Biochemist: The target is Regulator of ribonuclease activity B domain-containing protein, from Actinomycetota.

Target sequence: MGFLDKVRGGRKRVAPHGLWADDAERLAAFEARGADVTAPRESEFFLSFASSPRASAAADDLRGRGIRHEIVPPSHDIPEWMLFIRGYRVALLPEFLRETVDMCEELASKHGGQFEGWAGLFTEAEKDA

Starting minibinder: MERFRPLFNKLRSLQMFEISRVLRKFERDPRVTKEAAVDNIIRVVSQVTDDERELAELREALLRLAGRGVQALYELFAQFVTASR

This is the structural model for those sequences.
């Protein structure tokens, strides 16, 4: 148990919502920069895959769930096939974040990719503040 | 760097992810110079603006910051960098 925690870099769920500690810290930092947690906002989640077929299989899975996404082919700075999960326009509440991160990690595991992370976009009102 | 906040606010998740990958490469590959890393960051930022003077001013500011090491660049972009787990 302790050895696995050490090897995994100490990944832990934190109360009360079961977020990974890193995600909880990022959400708190986002709030500290002026985000209103109750405001609906765009958010995006990123997966990477070594091949087009693997990215497409994950995208098909998302399509079956009715979840909007975009496959982005390799580019100058990103040699992987990226799968962006986008179209969310909801308050970035901890429960939503936990559920969506968990879905992304399961999807990555199922299709041989990697969950790269997430971003919440500031609203127009927040950008003006 | 605060004077560039309006420009940084135009960056979307794709640009921020691209910048995080530029920084990862700069950190991990000793063949990558600070000039090359900064030029790659400017290429990403140029996706959201055509203001060549602002980009040139940003480039100079980023070069000075990069001279302190890659961690200074990470600290600048930390609020926008998507972390790998």
């Amino acid at each position: 148990m302790g050895f696995l925690d050490k090897v995994r870099g100490g990944r832990k769920r934190v109360a009360p919502h079961g977020l990974w500690a890193d995600d909880a810290e990022r959400l708190a930092a986002f709030e500290a920069r002026g985000a209103d947690v109750t405001a609906p906002r765009e958010s995006e989640f990123f997966l990477s895959f070594a091949s087009s077929p693997r990215a497409s299989a994950a995208a098909d899975d998302l399509r079956g769930r009715g979840i909007r996404h975009e496959i982005v082919p390799p580019s100058h700075d990103i040699p992987e096939w990226m799968l962006f999960i986008r179209g969310y326009r909801v308050a970035l509440l901890p429960e939503f974040l936990r559920e969506t991160v968990d879905m992304c990690e399961e999807l990555a595991s199922k299709h041989g990719g990697q969950f790269e992370g997430w971003a919440g976009l500031f609203t127009e009102a927040e950008k003006d503040a | 760097m605060e004077r560039f906040r309006p420009l940084f606010n135009k960056l979307r998740s794709l640009q921020m992810f691209e910048i995080s990958r530029v920084l990862r490469k700069f950190e991990r590959d000793p063949r990558v110079t600070k000039e090359a890393a900064v030029d790659n960051i400017i290429r990403v930022v140029s996706q959201v603006t055509d203001d060549e003077r602002e980009l040139a001013e940003l480039r100079e500011a980023l070069l000075r910051l990069a001279g302190r090491g890659v961690q200074a660049l990470y600290e600048l972009f930390a609020q926008f960098v998507t972390a790998s787990r």

Structural biologist: All structures and binding effects here are computed predictions, not experimental results.

Biochemist: The binder's strand residue T82 rests against target W118. In which direction does T82V push binding?

Structural biologist: Nowhere; predicted binding stays about level. Valine meets target F30 instead, perhaps an even trade of aromatic neighbors. The starting design remains the parent, our running best.

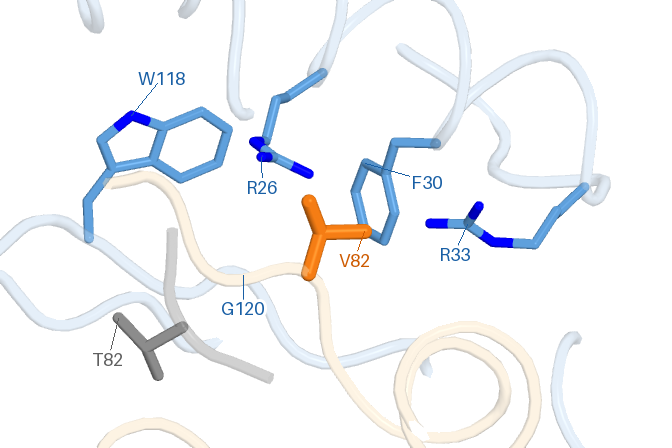
T82V near target F30 and W118, with the old side chain gray, the new one orange and target residues blue. Dashes in these pictures mark polar contacts in a single prediction; the text goes by what most predictions agree on, which may be fewer bonds.

Biochemist: Binder Q79 has a backbone hydrogen bond with target R33, and T82 touches target W118. Would Q79E with T82D count as affinity maturation?

Structural biologist: No, modelled affinity stays flat. The pose shifts, E79 keeps the bond and leans on R33, and D82 only grazes the target. Gains and losses may cancel.

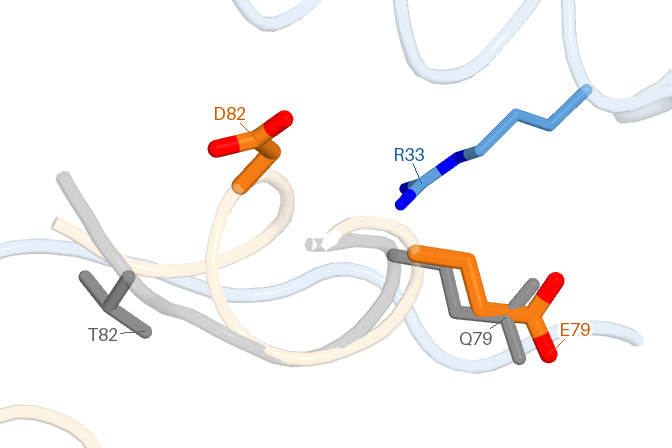
Q79E and T82D beside target R33.

Biochemist: Does Q79D with V81G make a weaker binder? Q79 bonds to target R33, while V81 has no steady partner.

Structural biologist: Not weaker, just about equivalent in the prediction. D79 retains the backbone bond, which apparently tolerates different side chains, and G81 merely brushes R33. Neither edit is kept.

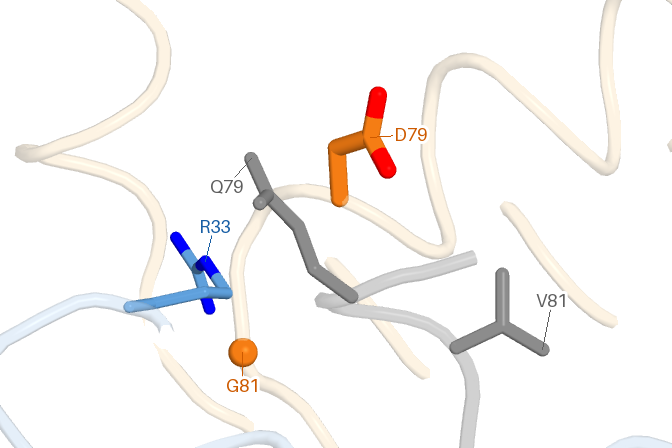
Q79D and V81G beside target R33.

Biochemist: S13, in the binder's second helix, hydrogen-bonds to target E44 and touches F46. Tell me plainly whether S13P helps or harms.

Structural biologist: It helps predicted binding, and this becomes the parent. Proline gives up the hydrogen bond but contacts target E44, F46 and now L121. Its compact ring probably fits this patch and may steady the start of the helix.

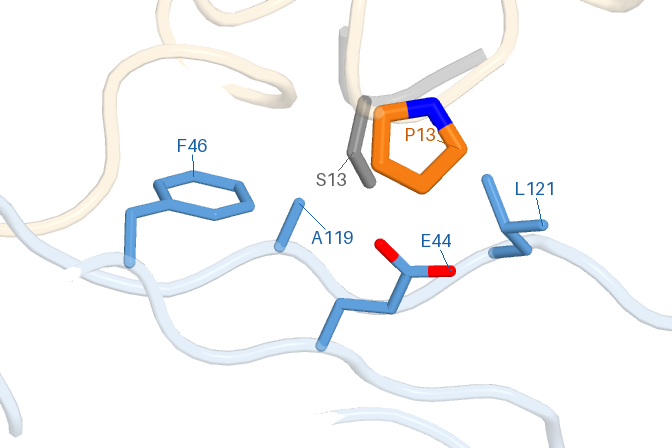
S13P among target E44, F46, A119 and L121.

Biochemist: The binder's strand residue A83 lightly touches target D23, R26 and E116 through W118. What's A83L likely to do to binding?

Structural biologist: Diminish it, the prediction says. Leucine only skims target R26 and E116, and binder N9 loses its backbone bond with target K127. Leucine may be too long to settle here.

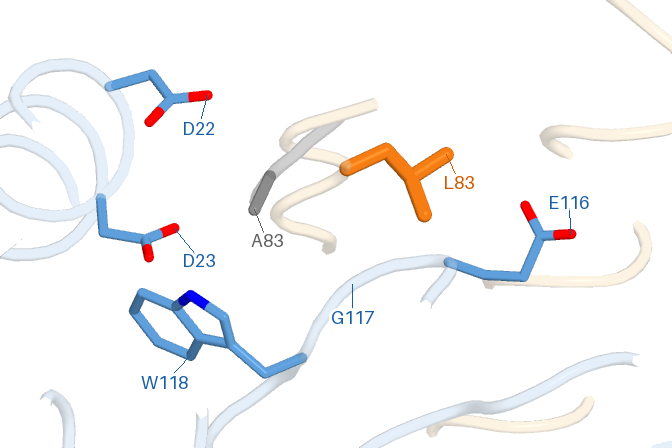
A83L near target D23, E116 and W118.

Biochemist: E18, in the binder's second helix, grazes target I78. Before I put E18Y on the order sheet, does it hurt binding?

Structural biologist: Yes, predicted binding suffers badly. Tyrosine sits more snugly against I78, so the contacts don't explain the loss.

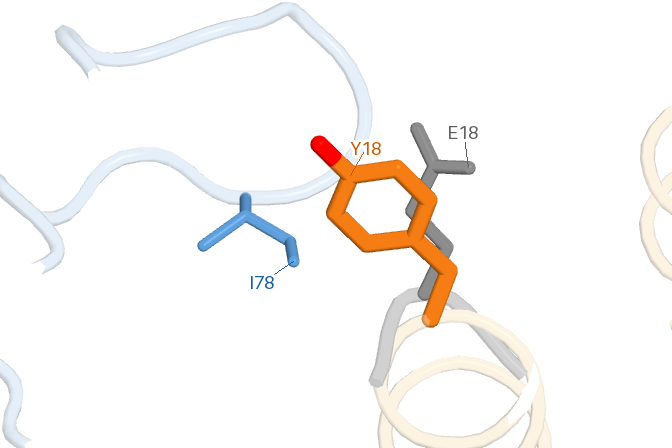
E18Y beside target I78.

Biochemist: Neighboring F17 lies against target F46, I78, M82 and E116. Which way does F17K push binding?

Structural biologist: Downward, as modelled. Lysine forms a salt bridge with E116 and keeps I78, but loses F46 and M82. A charge pair apparently cannot replace an aromatic ring on this greasy surface.

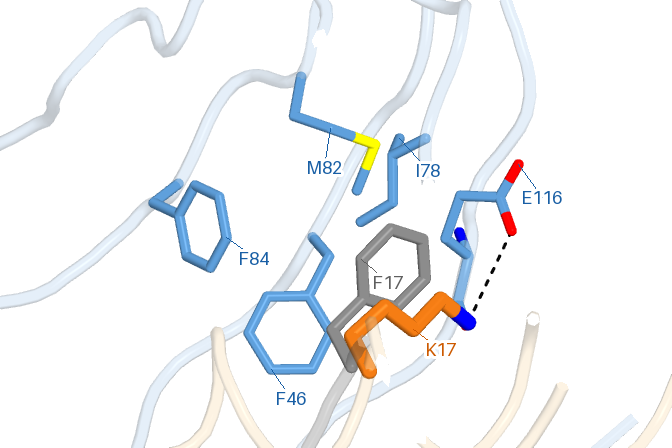
F17K among target F46, I78, M82 and E116.

Biochemist: The parent's P13 contacts target E44, F46 and L121. Would P13R mature affinity?

Structural biologist: No, it sharply erodes predicted affinity. No reliable pose emerges, so I can't describe new contacts. A long, flexible side chain may be a poor substitute for the compact ring.

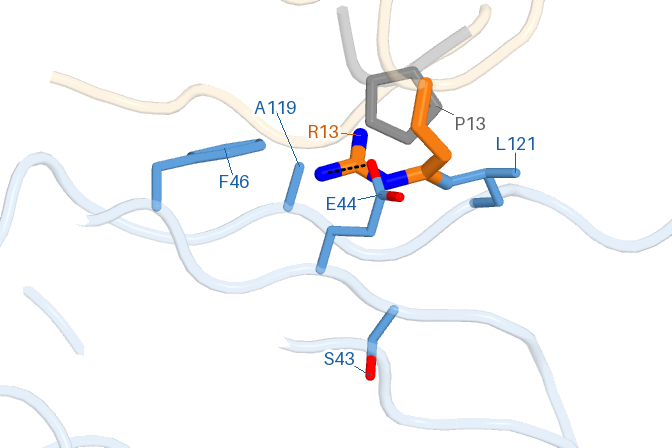
P13R near target E44, F46 and L121.

Biochemist: Binder R21 forms salt bridges with target E80 and E116. Might R21G make a weaker binder?

Structural biologist: Yes, a far weaker one by prediction, with its placement uncertain. Glycine removes the positive charge and may also loosen the second helix.

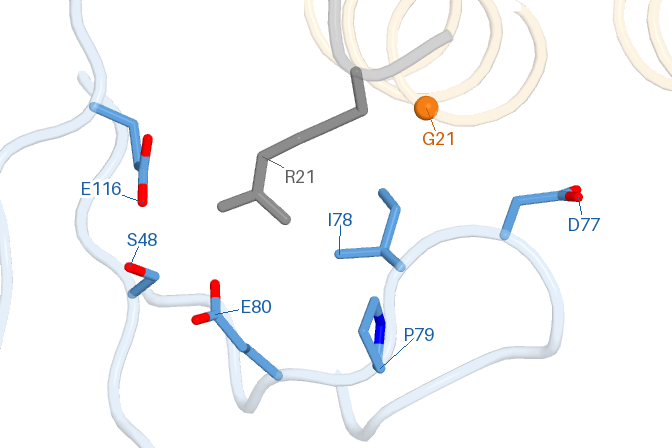
R21G near target D77, E80 and E116.

Biochemist: L14, on that same helix, rests on target F84. Plainly, does L14F help or harm?

Structural biologist: It harms modelled binding. Phenylalanine reaches target I78 as well, but the pose shifts and binder N9 lets go of target K127. The local gain may cost more elsewhere.

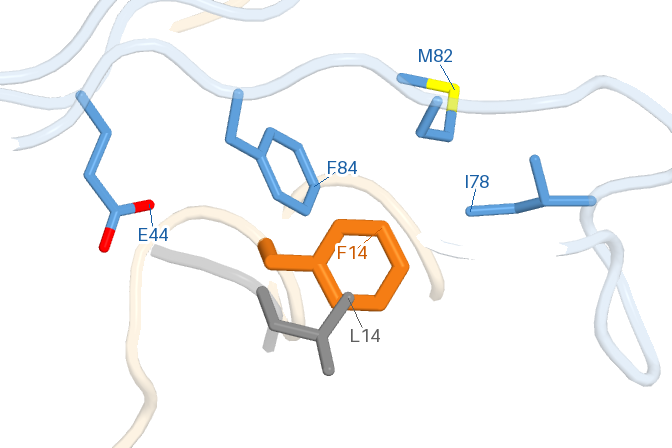
L14F among target E44, I78, M82 and F84.

Biochemist: Back to binder A83, with its faint contacts around target R26 and W118. What's A83V likely to do?

Structural biologist: Greatly enhance predicted binding, so it joins P13 in the parent. V83 makes a backbone hydrogen bond with target R26. The pose shifts, and binder R12 gains salt bridges to target E44 and E70. Valine's short, branched side chain favors strands and may seat this segment better than alanine or leucine.

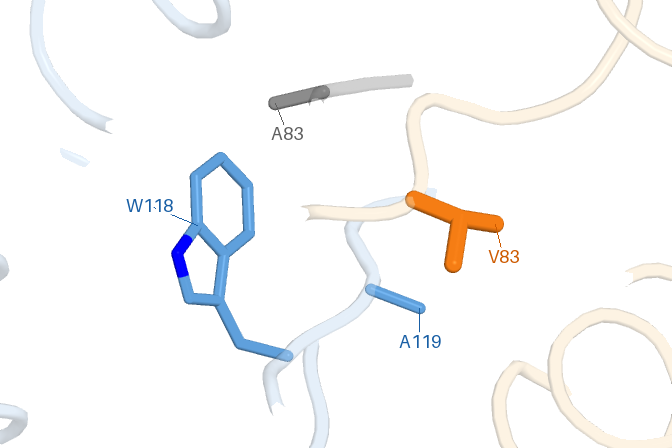
A83V beside target W118 and A119.

Biochemist: Binder N40 brushes target D77, while binder F80 pairs backbones with target F122 and touches K127. Before I order N40S with F80Y, do they hurt?

Structural biologist: Yes, computed binding suffers greatly. In a shifted pose, S40 still brushes D77, but Y80 leaves its old partners for target R33. I suspect the lost backbone pairing, though neither edit is isolated.

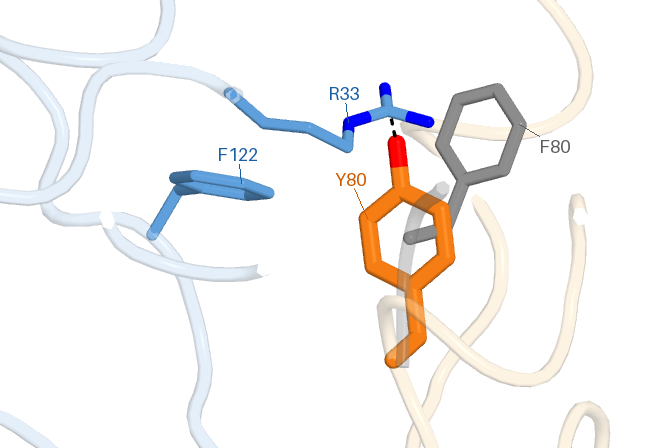
F80Y with target R33 and F122.

Biochemist: The parent's V83 has that backbone bond with target R26. Where does V83M push binding?

Structural biologist: Steeply downward in the prediction. The bond survives, but the binder moves and its R12 loses target E44 and E70. Like leucine, methionine may be too long here.

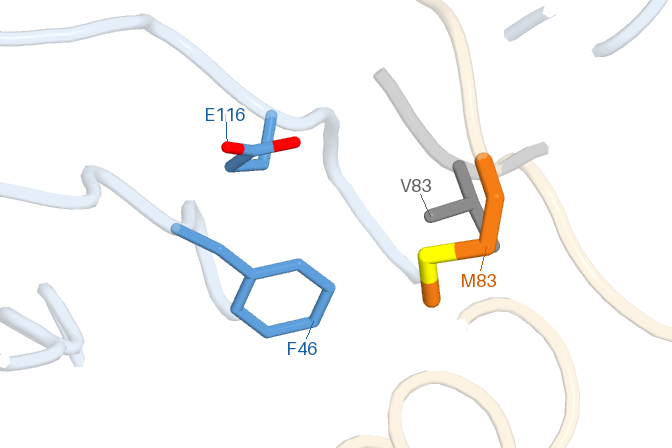
V83M with target F46 and E116.

Biochemist: Binder L14 now touches target F46 and F84, with a backbone bond to E44, and binder V81 touches target L121. Would L14F with V81A mature affinity?

Structural biologist: Yes, predicted affinity improves, and both edits enter the parent. F14 keeps those contacts and adds target I78 and M82, while A81 still meets L121. L14F alone lost ground earlier, so V83, the smaller A81 or both may help accommodate the ring.

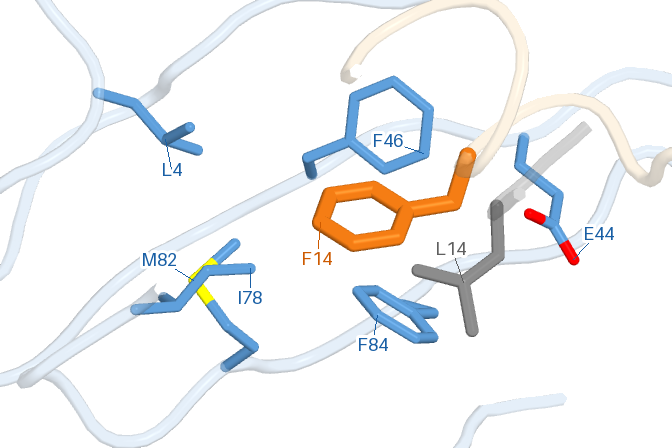
L14F among target F46, I78, M82 and F84.

Biochemist: Binder E18 still only skims target I78. I wonder whether E18P weakens binding.

Structural biologist: Yes, it's predicted to. Proline presses closer to I78, but binder R12 trades target E44, E70 and F84 for E42. This far into the helix, proline may distort the backbone.

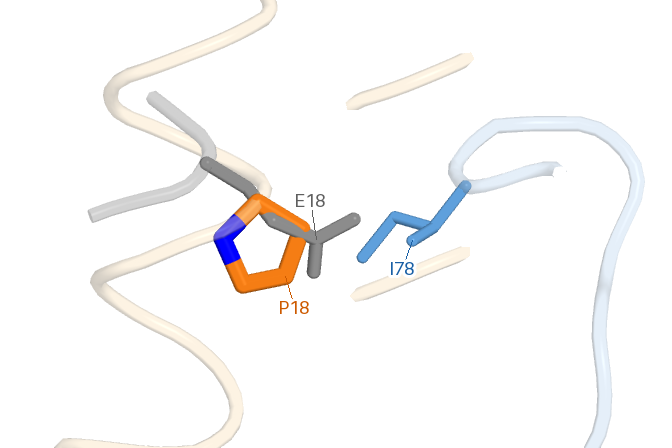
E18P beside target I78.

Biochemist: Binder P13 now nestles among target E42, S43, E44, A119 and L121. Does P13Y help or harm?

Structural biologist: It harms modelled binding severely. Tyrosine reaches toward target F46, G117 and W118 instead, the pose changes, and binder R12 loses target E70 and F84. As with arginine, bulk is the likely problem.

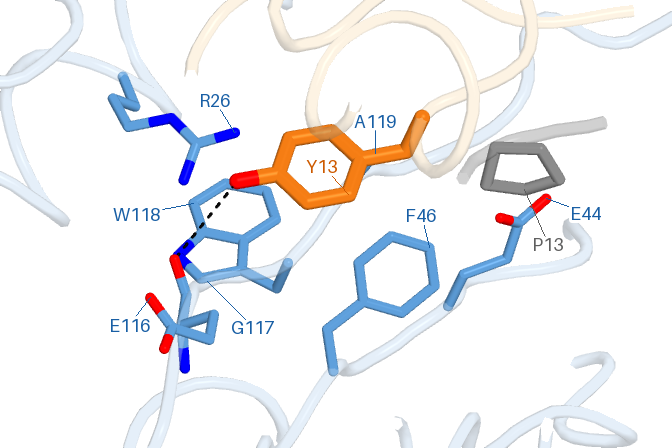
P13Y near target F46, E116, G117 and W118.

Biochemist: Which variant is best overall?

Structural biologist: The one carrying S13P, L14F, V81A and A83V, predicted to bind far better than the start, with a confidently modelled interface.

Its sequence: MERFRPLFNKLRPFQMFEISRVLRKFERDPRVTKEAAVDNIIRVVSQVTDDERELAELREALLRLAGRGVQALYELFAQFATVSR

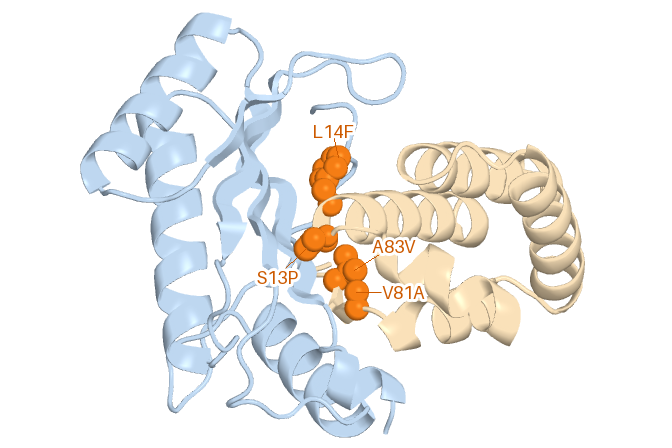
The final complex, with the target pale blue, the binder pale orange and side chains that differ from the start as orange spheres.

Biochemist: So what does this target want from a binder?

Structural biologist: The predictions favor a compact proline at binder position 13, followed by aromatic rings at 14 and 17 covering the target's hydrophobic patch around F46. The ring at 14 is favored only in the variant that also has A81 and V83.

They also favor backbone pairing, from binder F80, T82 and S84 to target F122, G120 and W118 respectively, with a short, branched valine at 83. Polar contacts surround this core: binder R12 with target E44 and E70, binder R43 with target D77, and binder N9 with target K127. Binder positions 79 and 82 tolerate the substitutions tried in the starting design.

In the binder, the predictions argue against bulk at 13, long side chains at 83, lysine at 17, tyrosine or proline at 18, glycine at 21, and N40S combined with F80Y. Extra local packing seems worthwhile only when the rest of the interface stays seated.